# Editing an antibody against ribosomal protein bS16

The target is bacterial small ribosomal subunit protein bS16: MVTIRLTRKGMKKAPMYRVVVADSRARRDGRFIENVGVYNPKDPKAIGTLKKDRIDYWISKGAKPSDAVRTLINRVAKAS

The starting antibody Fv, with its heavy (H:) and light (L:) chains each numbered sequentially: VH: QVQLVQSGAELKKPGSSVKVSCKASGYDLDYLGINWVKQAPGQGLEWIGRIYPEDGDTHYNQDFKDKATLTVDKSTNTAYMELSSLRSEDTAVYYCARGGITFIGDWGQGTLVTVSS VL: DIQMTQSPSTLSASVGDRVTITCKASENINNYLSWYQQKPGKAPKLLIYGASILITGVPSRFSGSGSGTDFTLTISSLQPDDFATYYCGQTYKSPSTFGQGTKVEVK

Folding the sequences together gives this model.
């Protein structure tokens, strides 16, 4: 029902992503419930700025991360 | 919903080994890590390590790196901890627990391992 | 390794009492502090993470506060179900470490 997914932001050749909590029925560009971070795929040293406690909160409420968000979260967790 | 079910109690002799299983249900095993925690009788909690099932990456408490080996079988959604060269001080309840980014969360029911000559 | 020190080690209380347990980290752990409840023969149960965030289903009489090195678990009005051992634990730095526990028992 509730998912955690990437939504595209930034310029055409310099993409940035928001990491957002949204209803799974909402379209990618539609309303989202909460912004829980940003991800820049062009900068591997800056994996992203994630609101870790907010992500943990939503997962505890049954939110499902997308495959891309799962991989991102795992990378961030290992870096600590 | 999320359940971690561990294998049953074990009675072992010193010098032997034991492999404890932790089967997950209602949970994507590829999400974050499975933690293992020791609780000796009447004692507190001691973190053994964590395995990330997505890629098999392991992180060990230095005190346990020569004692415990963590593995995962994704086909059966099961994590394992093997303890080698068992001694009496290895007698404890061993828990698996899934993690969040900032916490150790849902815990299995525990597996009592008793090491007795 | 980050040492976690709980006080008190044992606490005698009556139903209805306000109970306060403290946890001190040997170095800054930001808000990466969790509280666990454990009853004899049972696995630990996560109550609070992020120092102050209640897990769904945990009664609102439980609250957590603090950041950095000094943390507090409060039970505003102790109930019979709350007699147990409580642990704090940090996940800021590997290895994750736990306090030695606080046993809350009947006065």
């Amino acid at each position: 029902m509730v998912t955690i997914r990437l939504t595209r932001k930034g310029m055409k050749k310099a993409p940035m992503y928001r990491v957002v909590v949204a209803d799974s029925r909402a379209r990618r560009d539609g309303r989202f419930i909460e912004n829980v971070g940003v991800y820049n795929p062009k900068d591997p040293k800056a994996i992203g700025t994630l609101k870790k406690d907010r992500i943990d909160y939503w997962i505890s409420k049954g939110a499902k991360p997308s495959d891309a968000v799962r991989t991102l979260i795992n990378r961030v967790a290992k870096a600590s | 919903q999320v359940q971690l079910v561990q294998s049953g109690a074990e009675l072992k002799k010193p010098g032997s080994s034991v492999k404890v299983s932790c089967k997950a249900s209602g949970y994507d095993l590829d999400y974050l890590g499975i933690n293992w925690v020791k609780q000796a009788p009447g004692q507190g909690l001691e973190w053994i390590g964590r395995i990330y099932p997505e890629d098999g990456d392991t992180h060990y408490n230095q005190d346990f790196k020569d004692k415990a080996t963590l593995t995962v079988d994704k086909s059966t959604n099961t994590a394992y901890m093997e303890l080698s060269s068992l001694r009496s001080e290895d007698t404890a309840v061993y828990y698996c627990a899934r993690g969040g980014i900032t916490f150790i969360g849902d815990w299995g029911q525990g597996t009592l391992v008793t090491v007795s000559s | 390794d980050i040492q976690m020190t709980q006080s008190p080690s044992t606490l005698s209380a009556s139903v209805g009492d306000r109970v306060t347990i403290t946890c001190k980290a040997s170095e800054n752990i930001n808000n990466y502090l969790s509280w666990y409840q454990q009853k004899p023969g049972k696995a630990p149960k996560l109550l609070i993470y992020g120092a102050s965030i209640l897990i769904t289903g945990v009664p609102s009489r439980f609250s957590g506060s603090g950041s950095g090195t000094d943390f507090t678990l409060t039970i505003s009005s102790l109930q019979p179900d709350d007699f147990a051992t409580y642990y704090c634990g940090q996940t800021y730095k590997s290895p994750s470490t736990f306090g030695q526990g606080t046993k809350v028992e009947v006065k």

All structures and outcomes here are a model's predictions, and none has been verified by experiment.

## H:aspartate 28 to leucine

In the starting design, our first template, H:Asp28 in CDR-H1 forms a salt bridge with the target's Arg70. The predicted effect of leucine on binding is detrimental, so the template stays.

Leucine finds no stable contact. H:Asp30 also loses its hold on the target's Arg70 and Asn74, and H:Glu54 its hydrogen bond to Thr71. Removing the charge seems to loosen a whole polar network.

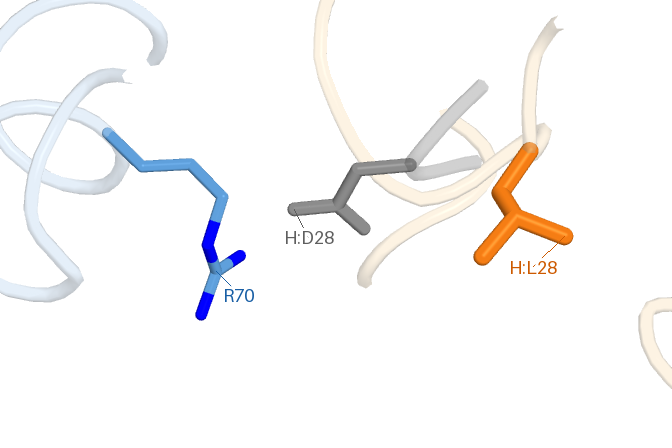
H:aspartate 28 to leucine beside the target's Arg70, with the old side chain gray, the new one orange and target residues blue. These views use one predicted model apiece and draw its polar contacts as dashes; the description keeps to bonds found in a majority of the models.

## H:isoleucine 101 to threonine

H:Ile101 in CDR-H3 rests against the target's Lys52, Ile55, Asp56 and Ile73, and its backbone hydrogen-bonds to Asp56. As a result of the edit, much of the predicted affinity is lost.

The model cannot place this variant reliably, and it is dropped. Threonine is smaller and more polar, probably a poor match for a patch built around two isoleucines.

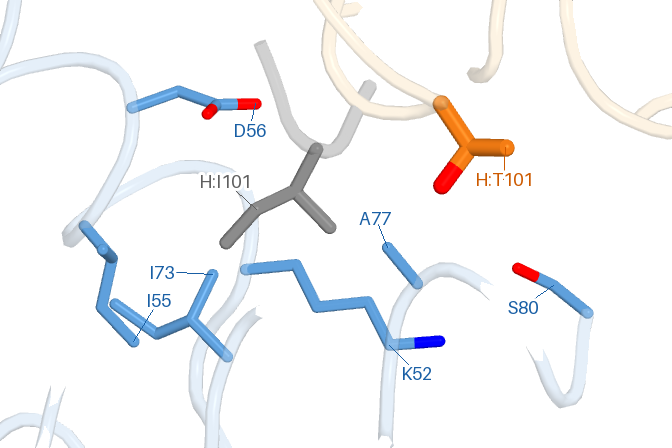
H:isoleucine 101 to threonine, overlaid on the template's pose, near the target's Lys52, Ile55, Asp56 and Ile73.

## H:leucine 32 to arginine and H:glutamate 54 to alanine

H:Leu32 contacts the target's Ile73 and makes a backbone hydrogen bond to Asn74. H:Glu54 in CDR-H2 pairs with Arg70 and hydrogen-bonds to Thr71 and Asn74. Per the model, these edits probably lower affinity, and neither is kept.

Both new residues only graze the target, and hydrogen bonds gained elsewhere apparently fail to compensate. The lost nonpolar packing, the lost polar bonds or both could be responsible.

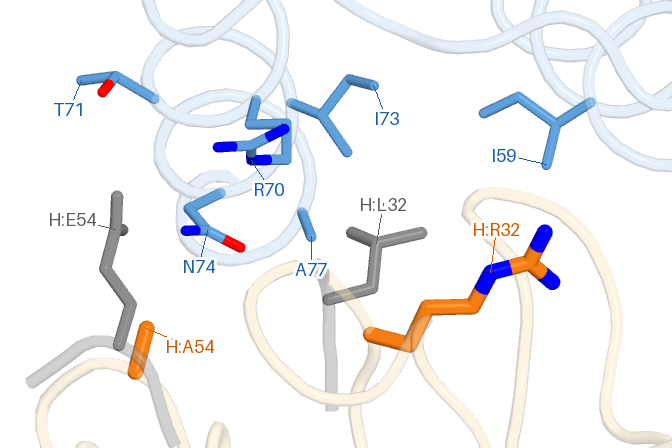
H:leucine 32 to arginine and H:glutamate 54 to alanine, with the target's Ile59, Arg70, Thr71, Ile73 and Asn74.

## H:glycine 100 to leucine

H:Gly100 in CDR-H3 just brushes the target's Asp56. The predicted verdict on leucine here is favorable, and this variant becomes the template.

Leucine settles against the target's Asp56 and Ile59, likely filling space that glycine leaves empty. Nearby contacts shift too: H:Asp30 gains a salt bridge to Arg70 as H:Glu54 loses one, and H:Tyr31 lets go of Ile59.

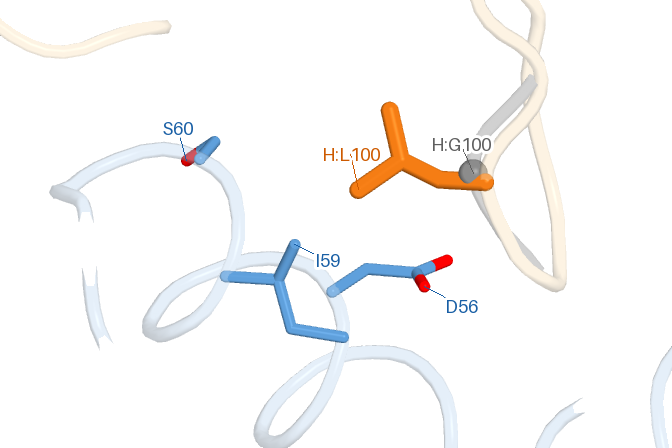
H:glycine 100 to leucine, with the target's Asp56, Ile59 and Ser60.

## L:isoleucine 53 to histidine

L:Ile53 in CDR-L2 leans on the target's Asp53. The modelled effect of histidine on binding is about neutral, and the template is unchanged.

Histidine hardly reaches the aspartate. A nonpolar side chain against a charged one may have been worth little to begin with.

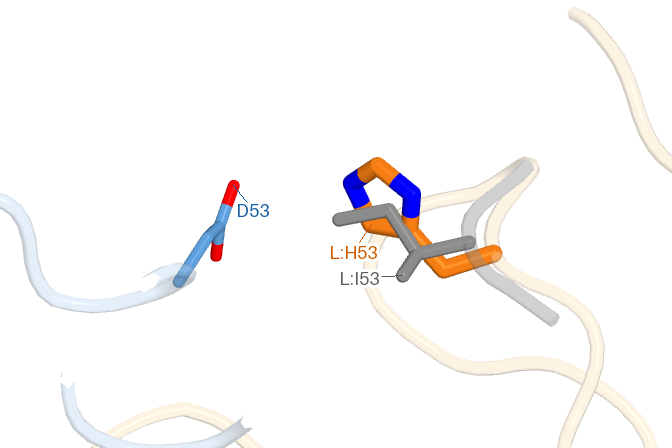
L:isoleucine 53 to histidine beside the target's Asp53.

## H:isoleucine 101 to proline and L:tyrosine 49 to proline

H:Ile101 still holds its patch and its backbone bond to the target's Asp56. The framework residue L:Tyr49 lies against the target's Asp53 and hydrogen-bonds to the backbone of Asp53 and Tyr57. With both edits, predicted affinity falls sharply, and the pair is discarded.

No trustworthy pose emerges. Proline has no backbone NH to donate and restricts the chain's shape, so it could disrupt either the loop or the framework.

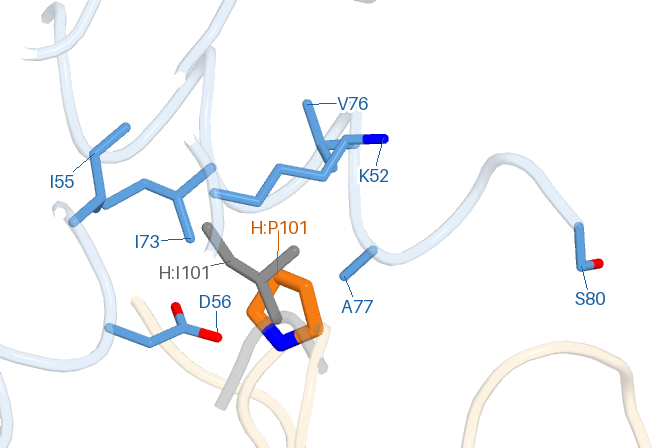
H:isoleucine 101 to proline, with the target's Lys52, Ile55, Asp56 and Ile73.

## H:aspartate 28 to glutamate and H:aspartate 55 to arginine

In this template H:Asp28 has no lasting contact, while H:Asp55 in CDR-H2 forms a salt bridge with the target's Lys78. According to the model, the pair probably lowers affinity, so both aspartates stay.

H:Glu28 reaches the target's Arg70 for a salt bridge, but H:Arg55 puts a positive charge next to Lys78. Trading attraction for repulsion is the likelier cause, though neither edit is tested alone.

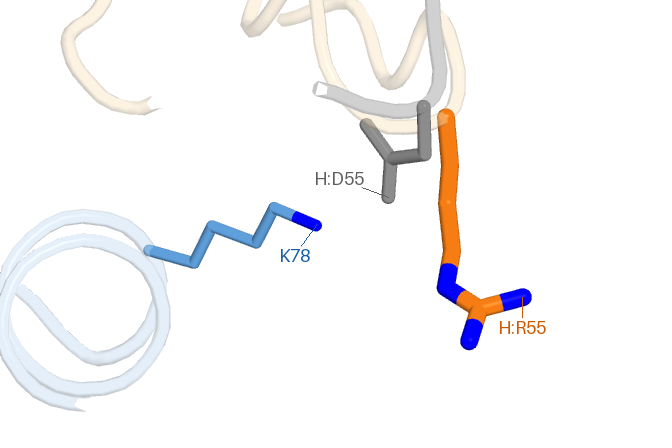
H:aspartate 55 to arginine beside the target's Lys78.

## L:threonine 56 to alanine

L:Thr56 in CDR-L2 makes only glancing contact with the target's Lys61. The prediction for alanine is essentially no effect, and threonine stays.

Alanine has no persistent contact, which suggests that this edge of the interface contributes little.

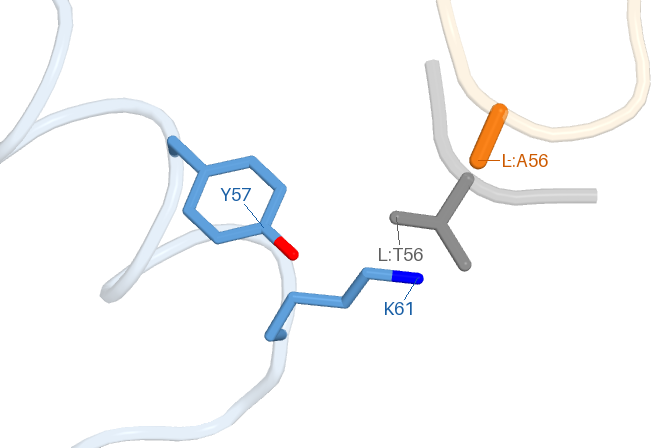
L:threonine 56 to alanine, with the target's Tyr57 and Lys61.

## H:isoleucine 101 to histidine and H:phenylalanine 103 to histidine

H:Ile101 covers the target's Lys52, Ile55, Asp56 and Ile73, and H:Phe103 sits against Asp56. The computed effect of the two histidines on binding is detrimental, and they are not carried forward.

H:His103 still meets Asp56. H:His101 keeps the backbone bond and reaches the target's Val76 and Ala77, but its side chain leaves Ile55 and Asp56. A polar ring may suit this largely nonpolar patch poorly, although the edit at 103 could contribute.

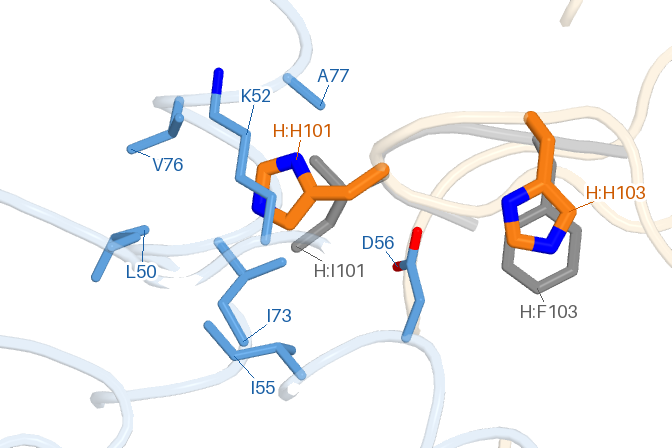
H:isoleucine 101 and H:phenylalanine 103 to histidine, with the target's Lys52, Ile55, Asp56, Ile73, Val76 and Ala77.

## H:tyrosine 52 to isoleucine and H:arginine 98 to proline

H:Tyr52 in CDR-H2 lies across the target's Ala77 and Lys78. H:Arg98, at the base of CDR-H3, skims Ile59 and Ser60. As a result of these edits, a large share of predicted affinity is lost, and the template stands.

The model finds no convincing placement. Proline may distort CDR-H3, or isoleucine may fail to replace the flat ring, and this variant cannot separate the two.

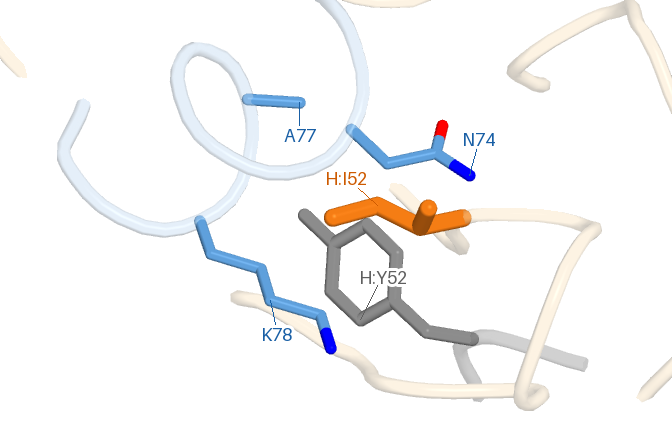
H:tyrosine 52 to isoleucine, with the target's Asn74, Ala77 and Lys78.

## H:tyrosine 31 to histidine and H:leucine 32 to glutamine

H:Tyr31 in CDR-H1 contacts the target's Pro65 and Arg70, and both it and H:Leu32 make backbone hydrogen bonds to Asn74. Per the model, the edits probably lower affinity, so they are set aside.

Histidine keeps the packing, but both backbone bonds vanish and glutamine only skirts the target's Ile59 and Asn74. The Arg70 salt bridge passes from H:Asp30 to H:Glu54. Two more polar side chains may seat the loop less well.

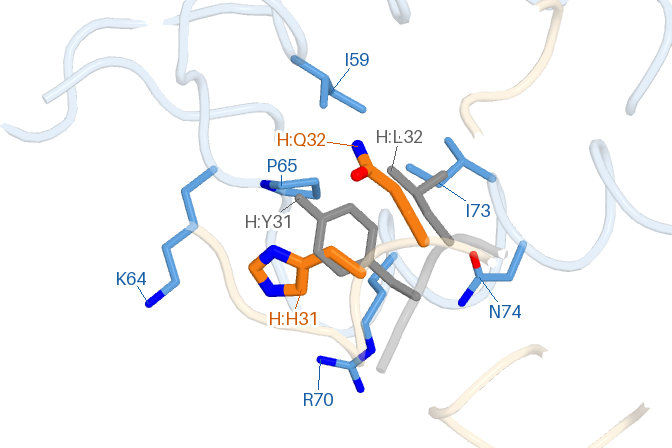
H:tyrosine 31 to histidine and H:leucine 32 to glutamine, with the target's Ile59, Pro65, Arg70 and Asn74.

## H:aspartate 30 to glycine and H:glutamate 54 to histidine

H:Asp30 forms a salt bridge with the target's Arg70, and H:Glu54 hydrogen-bonds to Asn74. For this pair the model finds no real effect on binding, and the template is retained.

Glycine gives up the salt bridge, while histidine both hydrogen-bonds to Asn74 and presses against it. The changes may offset each other, or this salt bridge may be dispensable.

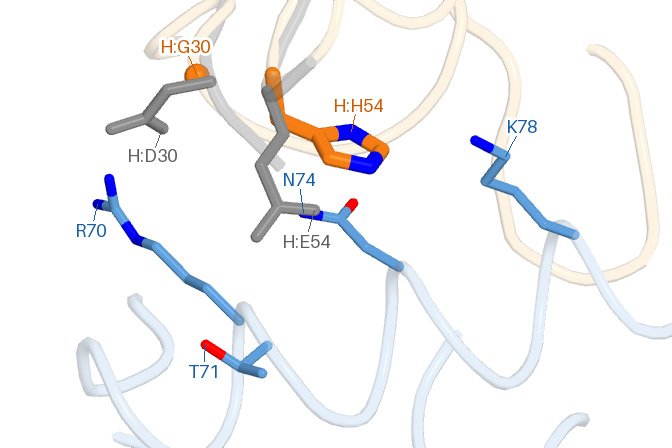
H:glutamate 54 to histidine and H:aspartate 30 to glycine, with the target's Arg70, Thr71 and Asn74.

## H:tyrosine 31 to tryptophan and H:tyrosine 52 to histidine

H:Tyr31 touches the target's Pro65 and Arg70 and bonds to Asn74 through its backbone, while H:Tyr52 covers Ala77 and Lys78. The predicted effect on binding is roughly neutral, so both tyrosines remain.

Tryptophan adds the target's Ile59 and Ile73 but loses the backbone bond, perhaps an even trade. Histidine preserves the contacts at 52, suggesting that another flat ring can serve there.

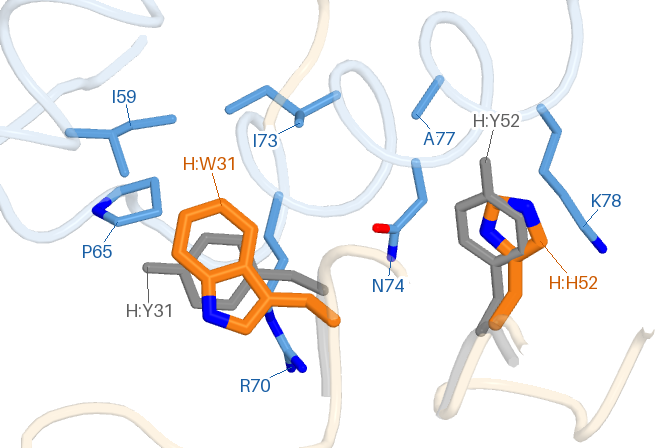
H:tyrosine 31 to tryptophan and H:tyrosine 52 to histidine, with the target's Ile59, Pro65, Arg70, Ile73, Ala77 and Lys78.

## H:tyrosine 52 to phenylalanine, H:isoleucine 101 to leucine and H:phenylalanine 103 to tyrosine

H:Tyr52 rests on the target's Ala77 and Lys78, H:Ile101 on Lys52, Ile55, Asp56 and Ile73, and H:Phe103 on Asp56. With these edits, predicted affinity is gained, and all three enter the template.

Both rings keep their partners. H:Leu101 trades packing on Asp56 for Val76 and Ala77 while retaining Ile55 and the backbone bond. Elsewhere, H:Glu54 regains its salt bridge to Arg70, and L:Ser94 bonds to the backbone of the target's Ser80. Broader nonpolar contact at 101 is a plausible explanation, but the edits share the credit.

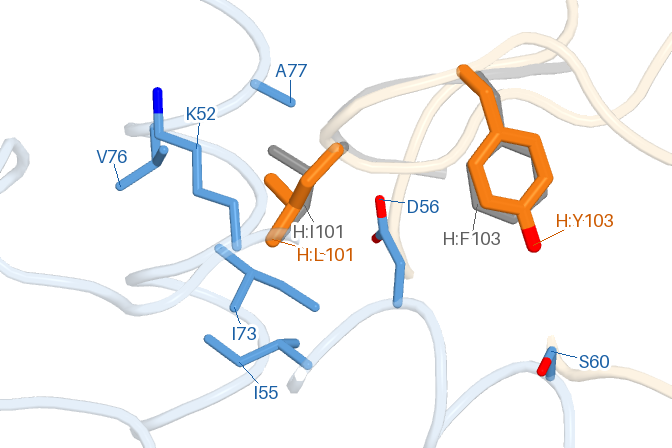
H:isoleucine 101 to leucine and H:phenylalanine 103 to tyrosine, with the target's Lys52, Ile55, Asp56, Ile73, Val76 and Ala77.

## H:tyrosine 103 to asparagine

H:Tyr103 lies against the target's Asp56. By the model's estimate, asparagine probably does little to alter affinity, and tyrosine stays.

A hydrogen bond to Asp56 replaces the packing, while H:Asp30 loses its backbone bond to Asn74 and H:Tyr31 its contact with Ile73. Position 103 apparently does not need a ring.

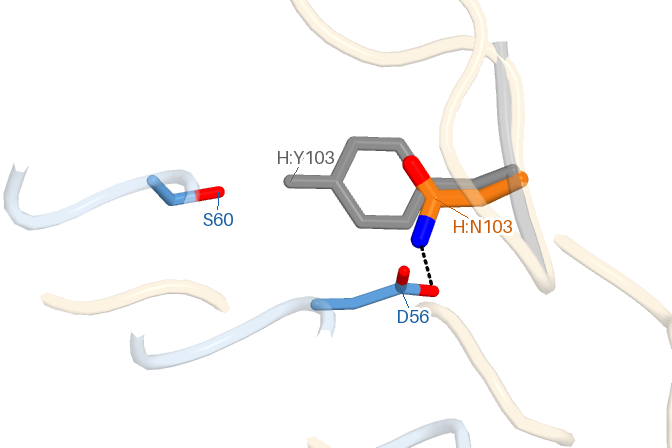
H:tyrosine 103 to asparagine, with the target's Asp56 and Ser60.

## H:tyrosine 31 to leucine and L:serine 94 to leucine

H:Tyr31 now contacts the target's Ile59, Pro65, Arg70 and Ile73. L:Ser94 in CDR-L3 hydrogen-bonds to the backbone of Ser80. The predicted verdict on the two leucines is favorable, and both join the template.

H:Leu31 keeps the same partners, while L:Leu94 has no stable contact. Around the target's Arg70, H:Asp28 recovers its salt bridge and H:Asp30 its packing, and H:Glu54 bonds to Thr71 again. A smaller residue at 31 may let this network settle, though neither edit is isolated.

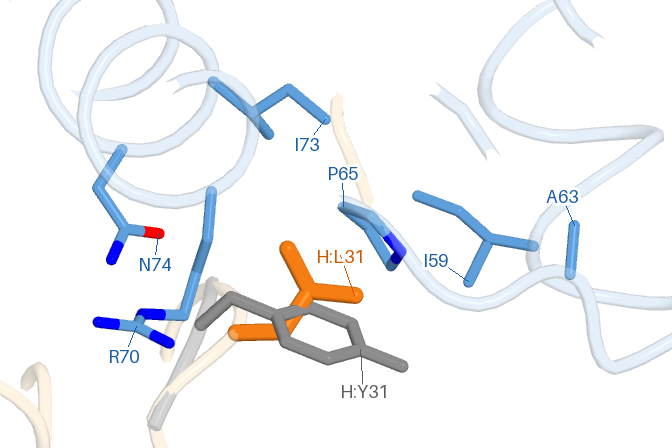
H:tyrosine 31 to leucine, with the target's Ile59, Pro65, Arg70 and Ile73.

## The resulting design

That variant is the best overall, with a confidently modelled interface and far better predicted binding than the start. It carries H:Leu31, H:Phe52, H:Leu100, H:Leu101, H:Tyr103 and L:Leu94.

Its sequence is: VH: QVQLVQSGAELKKPGSSVKVSCKASGYDLDLLGINWVKQAPGQGLEWIGRIFPEDGDTHYNQDFKDKATLTVDKSTNTAYMELSSLRSEDTAVYYCARGLLTYIGDWGQGTLVTVSS VL: DIQMTQSPSTLSASVGDRVTITCKASENINNYLSWYQQKPGKAPKLLIYGASILITGVPSRFSGSGSGTDFTLTISSLQPDDFATYYCGQTYKLPSTFGQGTKVEVK

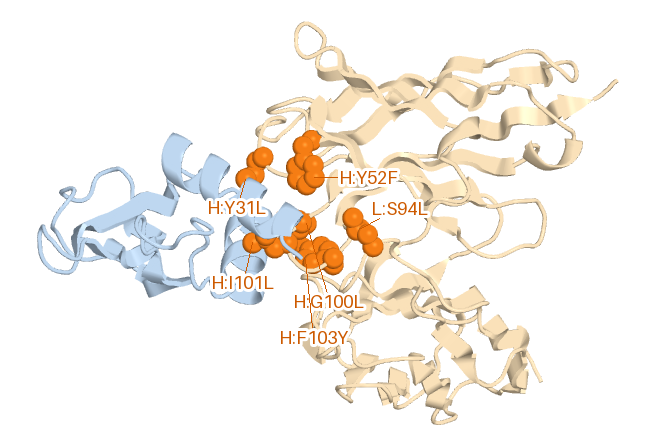
The whole final complex, with the target pale blue, the binder pale orange and side chains that differ from the start as orange spheres.

## What bS16 wants from a binder

The predictions favor nonpolar contact with the target's helices, mostly from the heavy chain. H:101 does best with leucine or isoleucine against the target's Ile55 and Ile73, with its backbone bonded to Asp56, which H:Thr102 also holds. Leucine at H:100, against Asp56 and Ile59, is the only edit predicted to help on its own. Leucines at H:31 and H:32 cover more of the nonpolar surface, and a flat ring at H:52 suits Ala77 and Lys78.

Around that core, the model favors acidic residues facing the target's positive charges: H:Asp28 and H:Glu54 at Arg70, and H:Asp55 and H:Asp57 at Lys78. Not every charge looks essential, since H:30 and H:54 can change together at little predicted cost. H:103, L:53 and L:56 also appear tolerant.

The predictions argue against threonine at H:101 and leucine at H:28. With less certainty, because these edits come in pairs, they also disfavor histidine at H:101, polar side chains at H:32, a positive charge facing the target's Lys78, and proline in CDR-H3 or at L:49.